The target is the hydrogenase maturation protease from Demequina.

Target sequence: MKAPAMVIGLGSPDRGDDAVGAAVAERVRGVVGDGVEVLTREDPTALVHAWHGRHVVVLVDSMISGGVAAGTVTVRRAGTHDAPLPTYAFAAAGRGGSHAFGVAGAVELSRTLGTLPEHVAIVGIESTTFEHGPMSPKVEASIDDAVAAVCAELASAGIATKGSSTKGYEAGTCA

Starting minibinder sequence: PSPEERQADKERKKKIAEKGFAWLQKNMRAMLEAEGLYSEAEIRRKERDIEENIAIIMELLVAD

Computed backbone of the complex, before any changes:
Amino acid sequence: MKAPAMVIGLGSPDRGDDAVGAAVAERVRGVVGDGVEVLTREDPTALVHAWHGRHVVVLVDSMISGGVAAGTVTVRRAGTHDAPLPTYAFAAAGRGGSHAFGVAGAVELSRTLGTLPEHVAIVGIESTTFEHGPMSPKVEASIDDAVAAVCAELASAGIATKGSSTKGYEAGTCA
Amino acid sequence: PSPEERQADKERKKKIAEKGFAWLQKNMRAMLEAEGLYSEAEIRRKERDIEENIAIIMELLVAD
């Protein structure tokens, strides 16, 4: 039986801030129910086949924009009813340097193929280091905020979490 | 759209995917090397993972 929702933590768990996606995903695993499958993947090309047939997907990924402080959590929606993401890799034979295929490429290829989930949310965490070693303190400190953002996106897509059924907690808290 | 139009659109989408993946396969080593983070063994593992995922996706396109 295939769960209607999926949370995917992206990145390499032994590479500094690139471990944040997997860390958030594992925290989310502890607070969601049977309607949500949680996985981790290192390579964004895996997304296109991993989310095939799913209705709701929330991705968690490190990002480098350079315009915000490390540990800043952002959410961008990229499902079938949302505007296409900027990408060069799969639109009209365009190409865009060394970052041509990533989350944006996976989303837009799936949109072109007709396999994109109806609700896709990308939870990004502004990151700084990708060398072997632990997460930076600011990124590690962002994990609670990122978990809350994931749970909020699941809720906005109609997916119940264990925290949503607990009467002793505030609205919007997964745990 | 007619059945013929749907089939033509499906073939166009398949060709778009094939072209993009061919580009990725040709360039992925240079992209990984440019990051300056990975050993040769890590690069080879990442290349294998990417190629395996591409193969899975292309089989999904054929199955339909």
């Amino acid at each position: 039986m295939k769960a209607p929702a999926m949370v995917i933590g992206l990145g390499s768990p032994d590479r500094g801030d690139d471990a944040v996606g997997a860390a958030v995903a594992e925290r989310v695993r502890g607070v969601v129910g049977d309607g949500v499958e949680v996985l981790t993947r290192e390579d964004p090309t895996a997304l296109v086949h991993a989310w095939h047939g799913r209705h709701v997907v929330v991705l968690v990924d490190s990002m480098i924009s350079g315009g915000v402080a490390a540990g800043t959590v952002t959410v961008r929606r990229a499902g079938t009813h949302d505007a296409p993401l900027p990408t060069y890799a799969f639109a009209a034979a365009g190409r865009g340097g060394s970052h041509a295929f990533g989350v944006a490429g996976a989303v837009e290829l799936s949109r072109t193929l007709g396999t994109l989930p109806e609700h896709v949310a990308i939870v990004g965490i502004e990151s700084t280091t990708f060398e072997h070693g632990p997460m930076s303190p600011k990124v590690e400190a962002s994990i609670d905020d990122a978990v809350a953002a994931v749970c909020a996106e699941l809720a906005s897509a109609g997916i119940a979490t264990k925290g949503s059924s607990t009467k002793g907690y505030e609205a919007g808290t997964c745990a | 759209p007619s059945p013929e139009e749907r089939q033509a659109d499906k073939e166009r989408k398949k060709k778009i995917a094939e072209k993009g993946f061919a580009w990725l396969q040709k360039n992925m080593r240079a992209m990984l090397e440019a990051e300056g983070l990975y050993s040769e063994a890590e690069i080879r593992r990442k290349e294998r993972d990417i190629e395996e995922n591409i193969a899975i996706i292309m089989e999904l396109l054929v199955a339909d």

Nothing here has been measured in an experiment: the structures and all effects on binding are a model's predictions.

## Mutant 1: Phe21Arg

Phe21, in the binder's first helix, rests against the target's Phe90 and Leu109. What happens when it becomes arginine?

Prediction: The mutant is far inferior to the starting design by the score, and Phe21 stays. The model cannot place this binder on the target with confidence, so there are no new contacts to interpret. A charged side chain is probably a poor substitute for a ring between two hydrophobic partners.

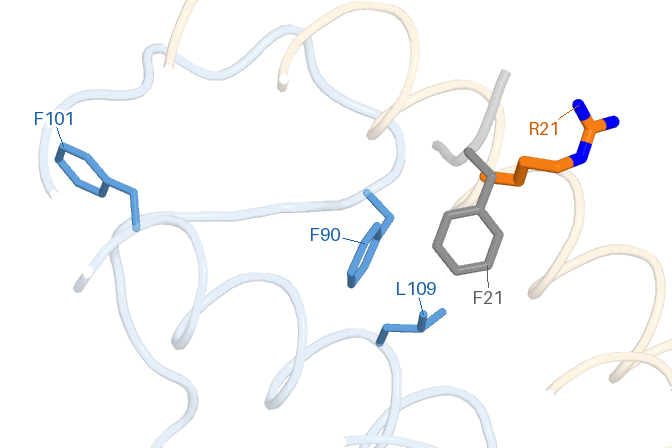
Phe21Arg, with the old side chain in gray, the new one in orange and the target's Phe90, Phe101 and Leu109 in blue. Here and below, any dashes link polar atoms that lie close in one sampled model; the text counts only contacts that most of the models share.

## Mutant 2: Ile50Leu

In the binder's second helix, Ile50 lies against the target's Asp43. Does its isomer leucine make a difference?

Prediction: By the score, leucine is superior, and this becomes the best design so far. Leu50 contacts the target's Thr45 and forms a backbone hydrogen bond to Asp43. Moving the branch point away from the backbone may let the helix settle more comfortably against the target.

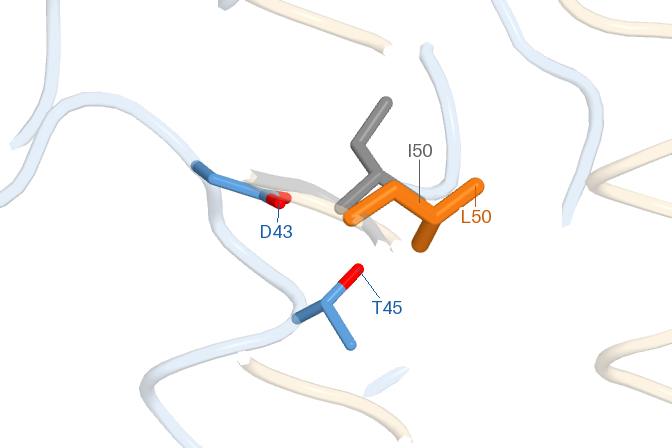
Ile50Leu beside the target's Asp43 and Thr45.

## Mutant 3: Val62Phe

Val62, near the end of the binder's second helix, has no lasting contact with the target. With Leu50 in place, how does phenylalanine fare here?

Prediction: It is far superior by the score, and Phe62 joins Leu50 in the best design so far. The ring only grazes the target's Leu113, but the binder's Ala17 now meets that leucine too, while the binder's Leu61 moves from it to the target's His52. The gain may owe more to this rearrangement than to the ring's own light contact.

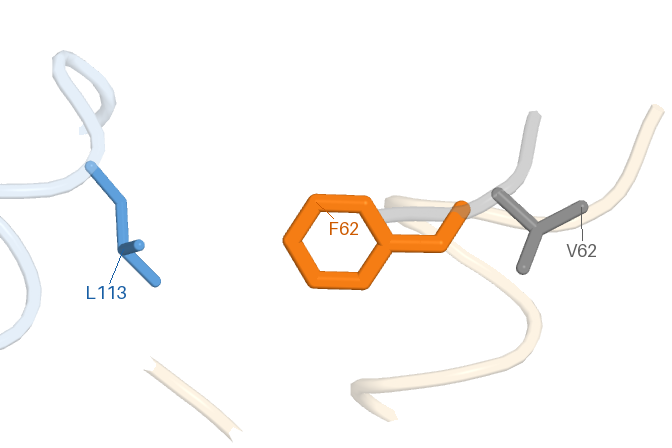
Val62Phe with the target's Leu113.

## Mutant 4: Gln25Arg

Gln25 sits in the binder's first helix without a regular partner on the target. What does a longer, positively charged arginine do?

Prediction: The mutant is about level with the best design so far and is not carried forward. Arg25 finds no regular partner either, which probably explains why the change matters so little.

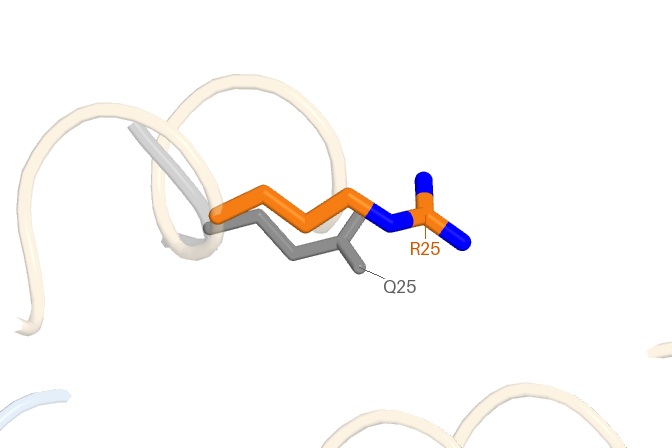
Gln25Arg, with no target residue near enough to be drawn.

## Mutant 5: Phe21Met

In the best design so far, the binder's Phe21 leans on the target's Leu109. Can methionine, hydrophobic but flexible, take its place?

Prediction: The result is inferior by the score, so phenylalanine remains. Met21 contacts the target's Thr45 instead of Leu109. Taken with Phe21Arg, this suggests that the site prefers the broad, rigid shape of the ring as well as its hydrophobicity.

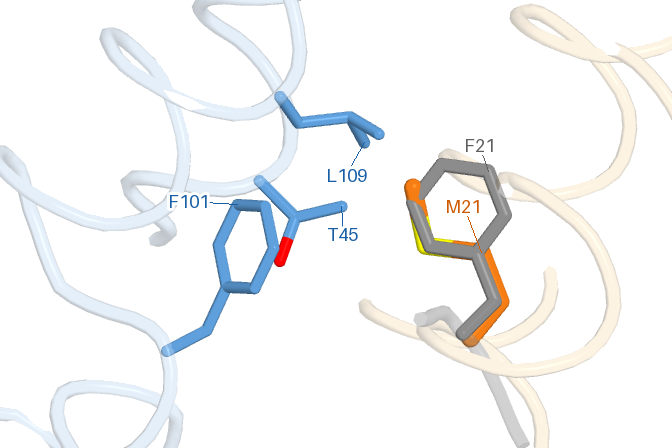
Phe21Met among the target's Thr45, Phe101 and Leu109.

## Mutant 6: Tyr38Thr

Tyr38, in the loop between the binder's helices, lies against the target's Arg15. What follows from a change to threonine, which also carries a hydroxyl group?

Prediction: This mutant is far inferior by the score and is set aside. It has no reliable modelled position on the target, so the cause is uncertain. Short, branched and uncharged, threonine may offer Arg15 nothing in place of the ring, or it may disturb the loop.

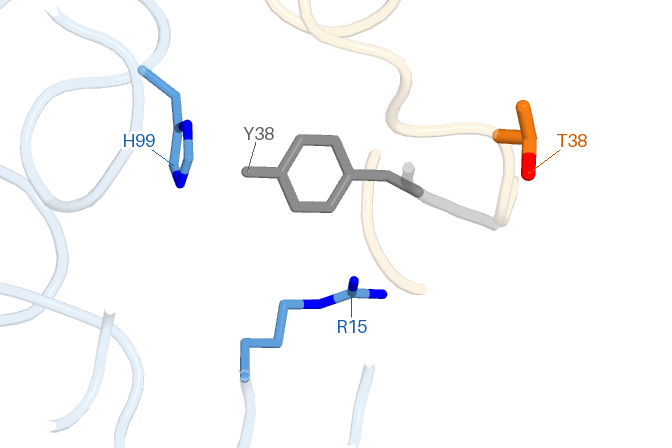
Tyr38Thr laid onto the earlier design's pose, with the target's Arg15 and His99.

## Mutant 7: Gly20His

Gly20, in the binder's first helix, has no side chain and no steady contact with the target. How does the design respond to histidine?

Prediction: Superior by the score, this becomes the best design so far, carrying His20, Leu50 and Phe62. His20 fits against the target's Gly105 and Leu109. The binder's Trp23 also gains contact with the target's Phe101, while the binder's Met31 leaves the target's Ala100. The histidine ring plausibly fills the space over Gly105, and replacing glycine may also steady the binder's helix.

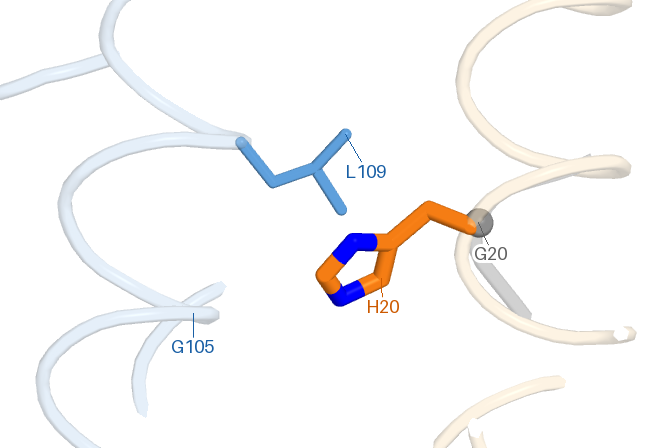
Gly20His with the target's Gly105 and Leu109.

## Mutant 8: Tyr38Asp

The binder's loop residue Tyr38 still rests on the target's Arg15. What if it becomes a small, negatively charged aspartate?

Prediction: The two designs are comparable by the score, and Tyr38 is retained. Asp38 forms a salt bridge with Arg15, which seems to compensate for the lost ring. Arginine can pair with either an aromatic face or a carboxylate, and the threonine tried earlier offers neither.

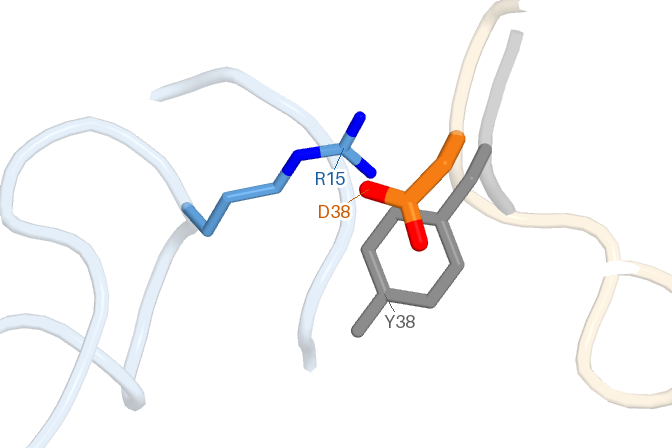
Tyr38Asp next to the target's Arg15.

## Mutant 9: Lys13Arg

Lys13, in the binder's first helix, touches the target's Leu113 and hydrogen-bonds to its backbone. Does it matter if arginine supplies the positive charge instead?

Prediction: The score hardly moves, and lysine stays. Arg13 still touches Leu113 but lacks the hydrogen bond, while the binder's Ile16 gains a contact with the same leucine. The loss and the gain may roughly cancel.

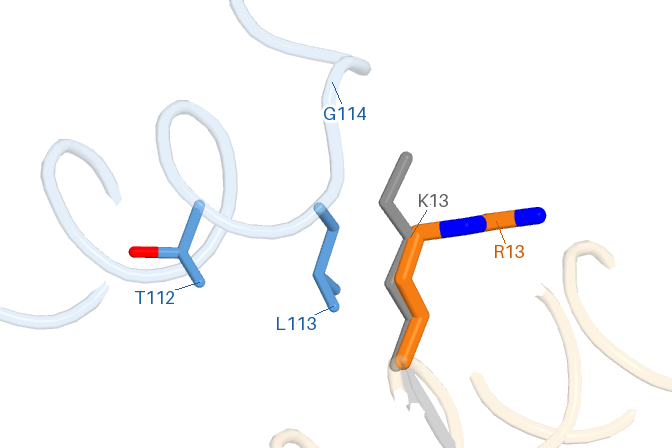
Lys13Arg near the target's Thr112, Leu113 and Gly114.

## Mutant 10: Leu37Tyr

Leu37, in the binder's loop, contacts the target's Phe130 and uses its own backbone to hydrogen-bond to the target's Arg15. What is the effect of an aromatic tyrosine?

Prediction: It is neither superior nor inferior by the score, and the change is not kept. Tyr37 preserves both interactions, although the binder's Glu42 loses its hydrogen bond to the target's His132. A bond made through the backbone needs no particular side chain, which may explain the tolerance.

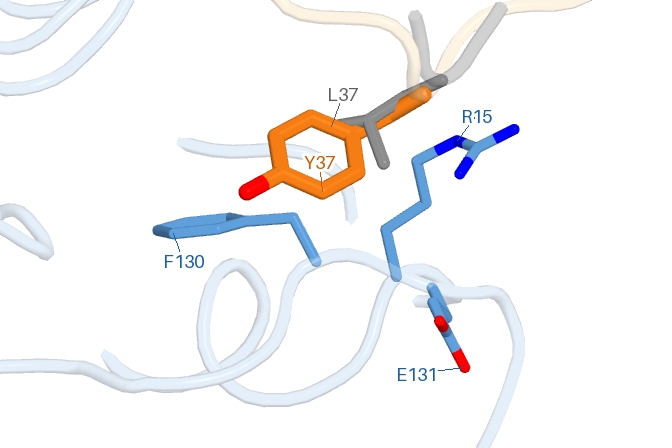
Leu37Tyr with the target's Arg15, Phe130 and Glu131.

## Mutant 11: Trp23Phe

Trp23, in the binder's first helix, sits against the target's Phe101. How does the smaller ring of phenylalanine compare?

Prediction: The mutant roughly matches the best design so far, which keeps Trp23. Phe23 reaches Phe101 as well, so a single aromatic ring appears sufficient for this contact.

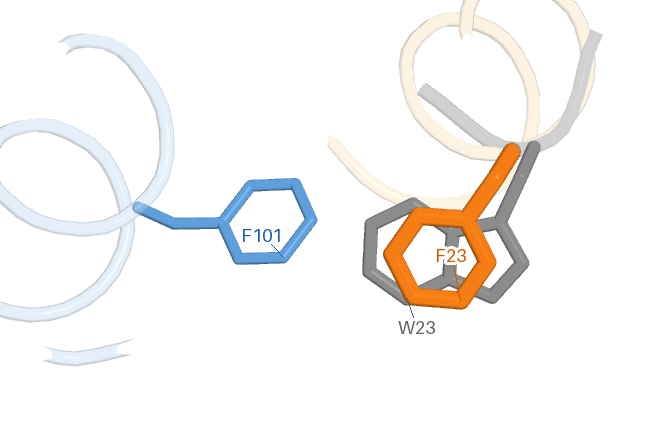
Trp23Phe beside the target's Phe101.

## Mutant 12: Ile56Ser

Ile56, in the binder's second helix, lies against the target's His49. What comes of putting a small, polar serine there?

Prediction: By the score there is little difference, and Ile56 remains. Ser56 hydrogen-bonds to His49, while the binder's Asn53 loses both its hydrogen bond and its packing with that histidine. His49 seems to trade one polar partner for another with no net benefit.

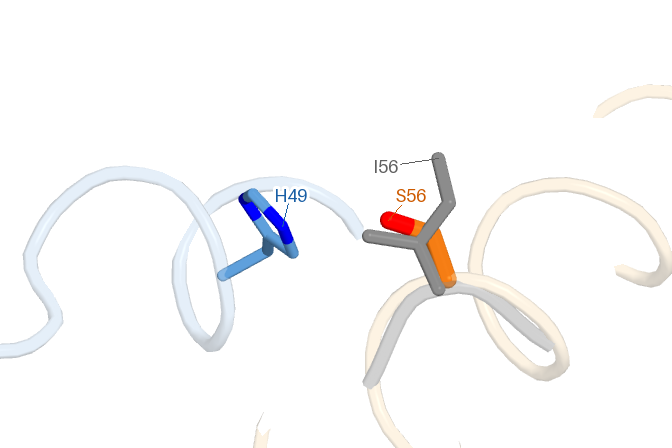
Ile56Ser with the target's His49.

## Mutant 13: Asn53Arg

From the binder's second helix, Asn53 hydrogen-bonds to the target's Asp43 and His49 and nestles against Thr45, Ala46 and His49. With that aspartate nearby, how does arginine do?

Prediction: Arginine is far inferior by the score and is dropped. It still touches Thr45 and Ala46, but makes neither hydrogen bond and no salt bridge to Asp43. The binder's Glu42 and Ile57 also lose their contacts with the target's His132 and Thr45, respectively. The long side chain probably overshoots partners that the compact amide reaches well.

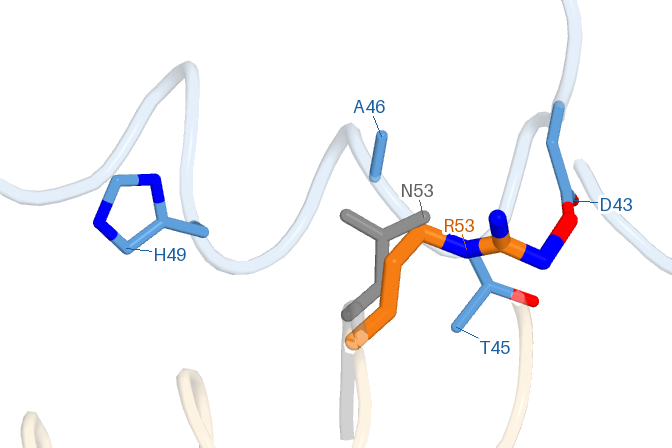
Asn53Arg among the target's Asp43, Thr45, Ala46 and His49.

## Mutant 14: Asn53Tyr

The binder's Asn53 links the target's Asp43 and His49 through hydrogen bonds. Can tyrosine, which is also both a donor and an acceptor, serve in this position?

Prediction: The score rates the mutant inferior to the best design so far, and Asn53 stays. Tyr53 rests against the target's Asp43 and Ala46, but both hydrogen bonds and the contact with His49 are gone. As with arginine, the likely difficulty is a polar group held too far from the backbone.

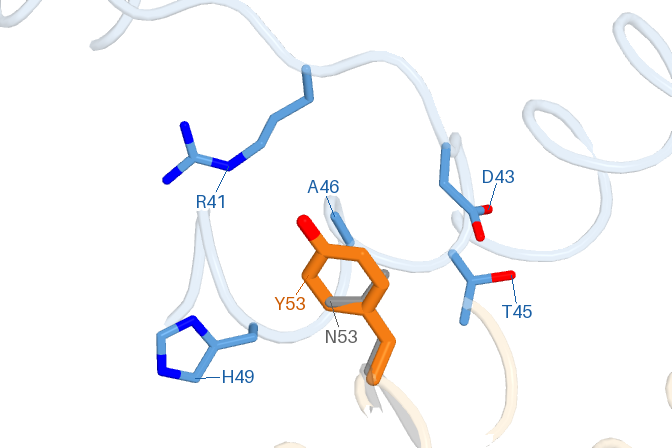
Asn53Tyr with the target's Arg41, Asp43, Thr45, Ala46 and His49.

## Mutant 15: Leu37Ile

In the binder's loop, Leu37 touches the target's Phe130 and makes a backbone hydrogen bond to Arg15. Does the different branching of isoleucine matter?

Prediction: The outcome is essentially a tie, so leucine is kept. Ile37 holds both interactions and adds some packing against Arg15. Since leucine, tyrosine and isoleucine fare alike, exact shape seems unimportant among bulky side chains here.

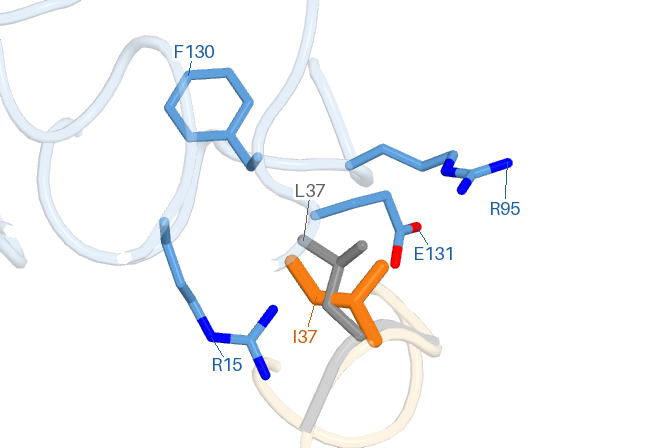
Leu37Ile near the target's Arg15, Arg95, Phe130 and Glu131.

## Mutant 16: Met31Leu

Met31, in the binder's first helix, only brushes the target's Ser98 and Phe101. What happens with a shorter, branched leucine?

Prediction: The score is much the same, and the change is not adopted. Leu31 skims the target's Gly96, Gly97 and Ser98. Neither side chain engages the target closely, so this position probably contributes little in either form.

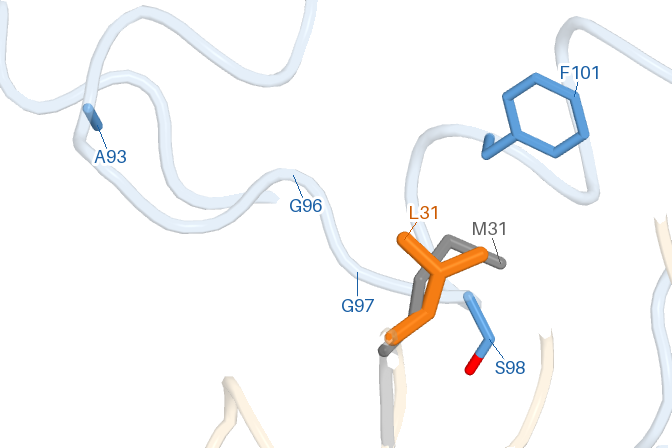
Met31Leu with the target's Ala93, Gly96, Gly97, Ser98 and Phe101.

## Mutant 17: Ile16Trp

Ile16, in the binder's first helix, meets the target's Thr112. What does the much larger surface of tryptophan bring?

Prediction: It brings a design that is far inferior by the score, and Ile16 stays. Trp16 touches the target's Leu109 as well as Thr112, but the binder's His20 loses contact with the target's Gly105. The bulky ring may crowd His20, one helical turn away, though that lost contact alone does not clearly explain so large a drop.

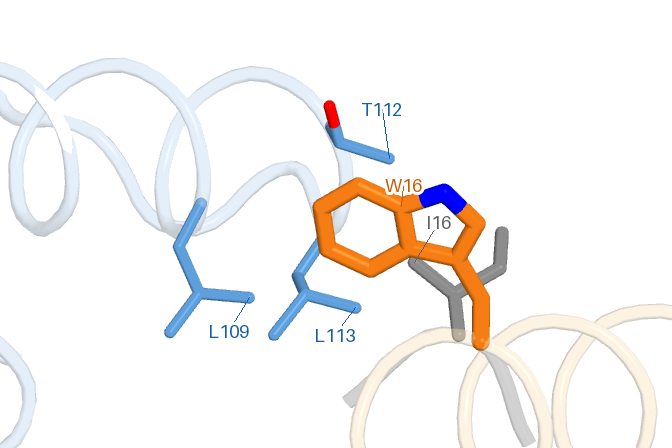
Ile16Trp beside the target's Leu109, Thr112 and Leu113.

## Mutant 18: Phe62Ile

In the best design so far, Phe62 of the binder's second helix lies against the target's Leu113. How does isoleucine, another hydrophobic residue, compare?

Prediction: Isoleucine is inferior by the score, and Phe62 is retained. Ile62 has no lasting target contact. The binder's Leu61 shifts from the target's His52 back to Leu113, and the binder's Phe21 gains contact with the target's Thr45. This partly reverses the rearrangement seen with Val62Phe, suggesting that the ring reaches Leu113 where valine and isoleucine cannot, freeing Leu61 for His52.

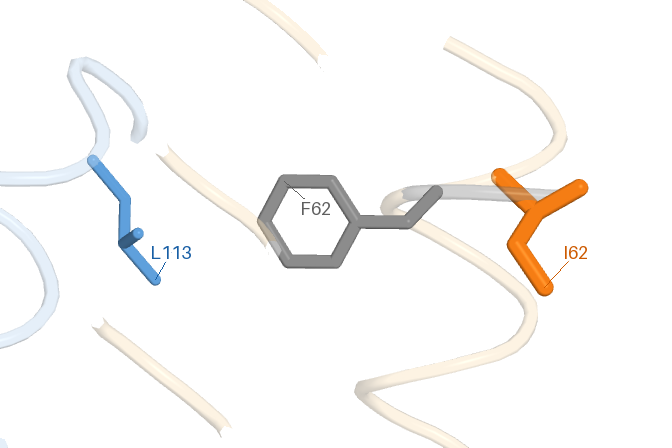
Phe62Ile with the target's Leu113.

## The best design overall

Mutant 7, which combines Gly20His, Ile50Leu and Val62Phe, is the best of the series. It is far superior to the starting design by the score, and its interface is predicted with confidence.

Final sequence: PSPEERQADKERKKKIAEKHFAWLQKNMRAMLEAEGLYSEAEIRRKERDLEENIAIIMELLFAD

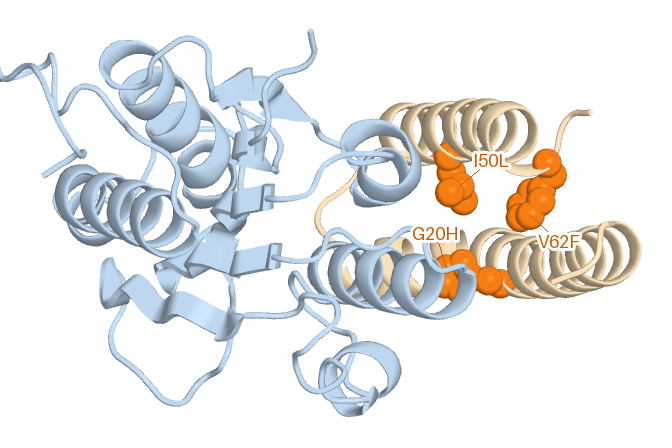
The whole final complex, with the target in pale blue, the binder in pale orange and the side chains that differ from the start as orange spheres.

## What this target wants from a binder

Along the binder's second helix, the predictions favor a compact asparagine at position 53, hydrogen-bonded to the target's Asp43 and His49. Hydrophobic binder residues surround it: Leu50, Ile57, Leu60 and Leu61 cover the target helix from Thr45 to His52. Leucine is preferred to isoleucine at position 50, and position 62 does best with an aromatic ring that reaches the target's Leu113.

On the first helix, the predictions favor rings at positions 20 and 21, with histidine over the target's Gly105 and Leu109 and phenylalanine against Leu109, alongside a moderately sized Ile16 facing the target's Thr112. In and beside its loop, the binder holds the target's Arg15 through the backbone of residue 37, a salt bridge from its own Glu42, and either a ring or a negative charge at position 38.

Binder positions 13, 23, 25, 31, 37 and 56 tolerate the changes tried without gaining from them. For predicted binding, the changes to avoid are arginine or methionine at 21, tryptophan at 16, threonine at 38, long or bulky side chains at 53, and valine or isoleucine at 62.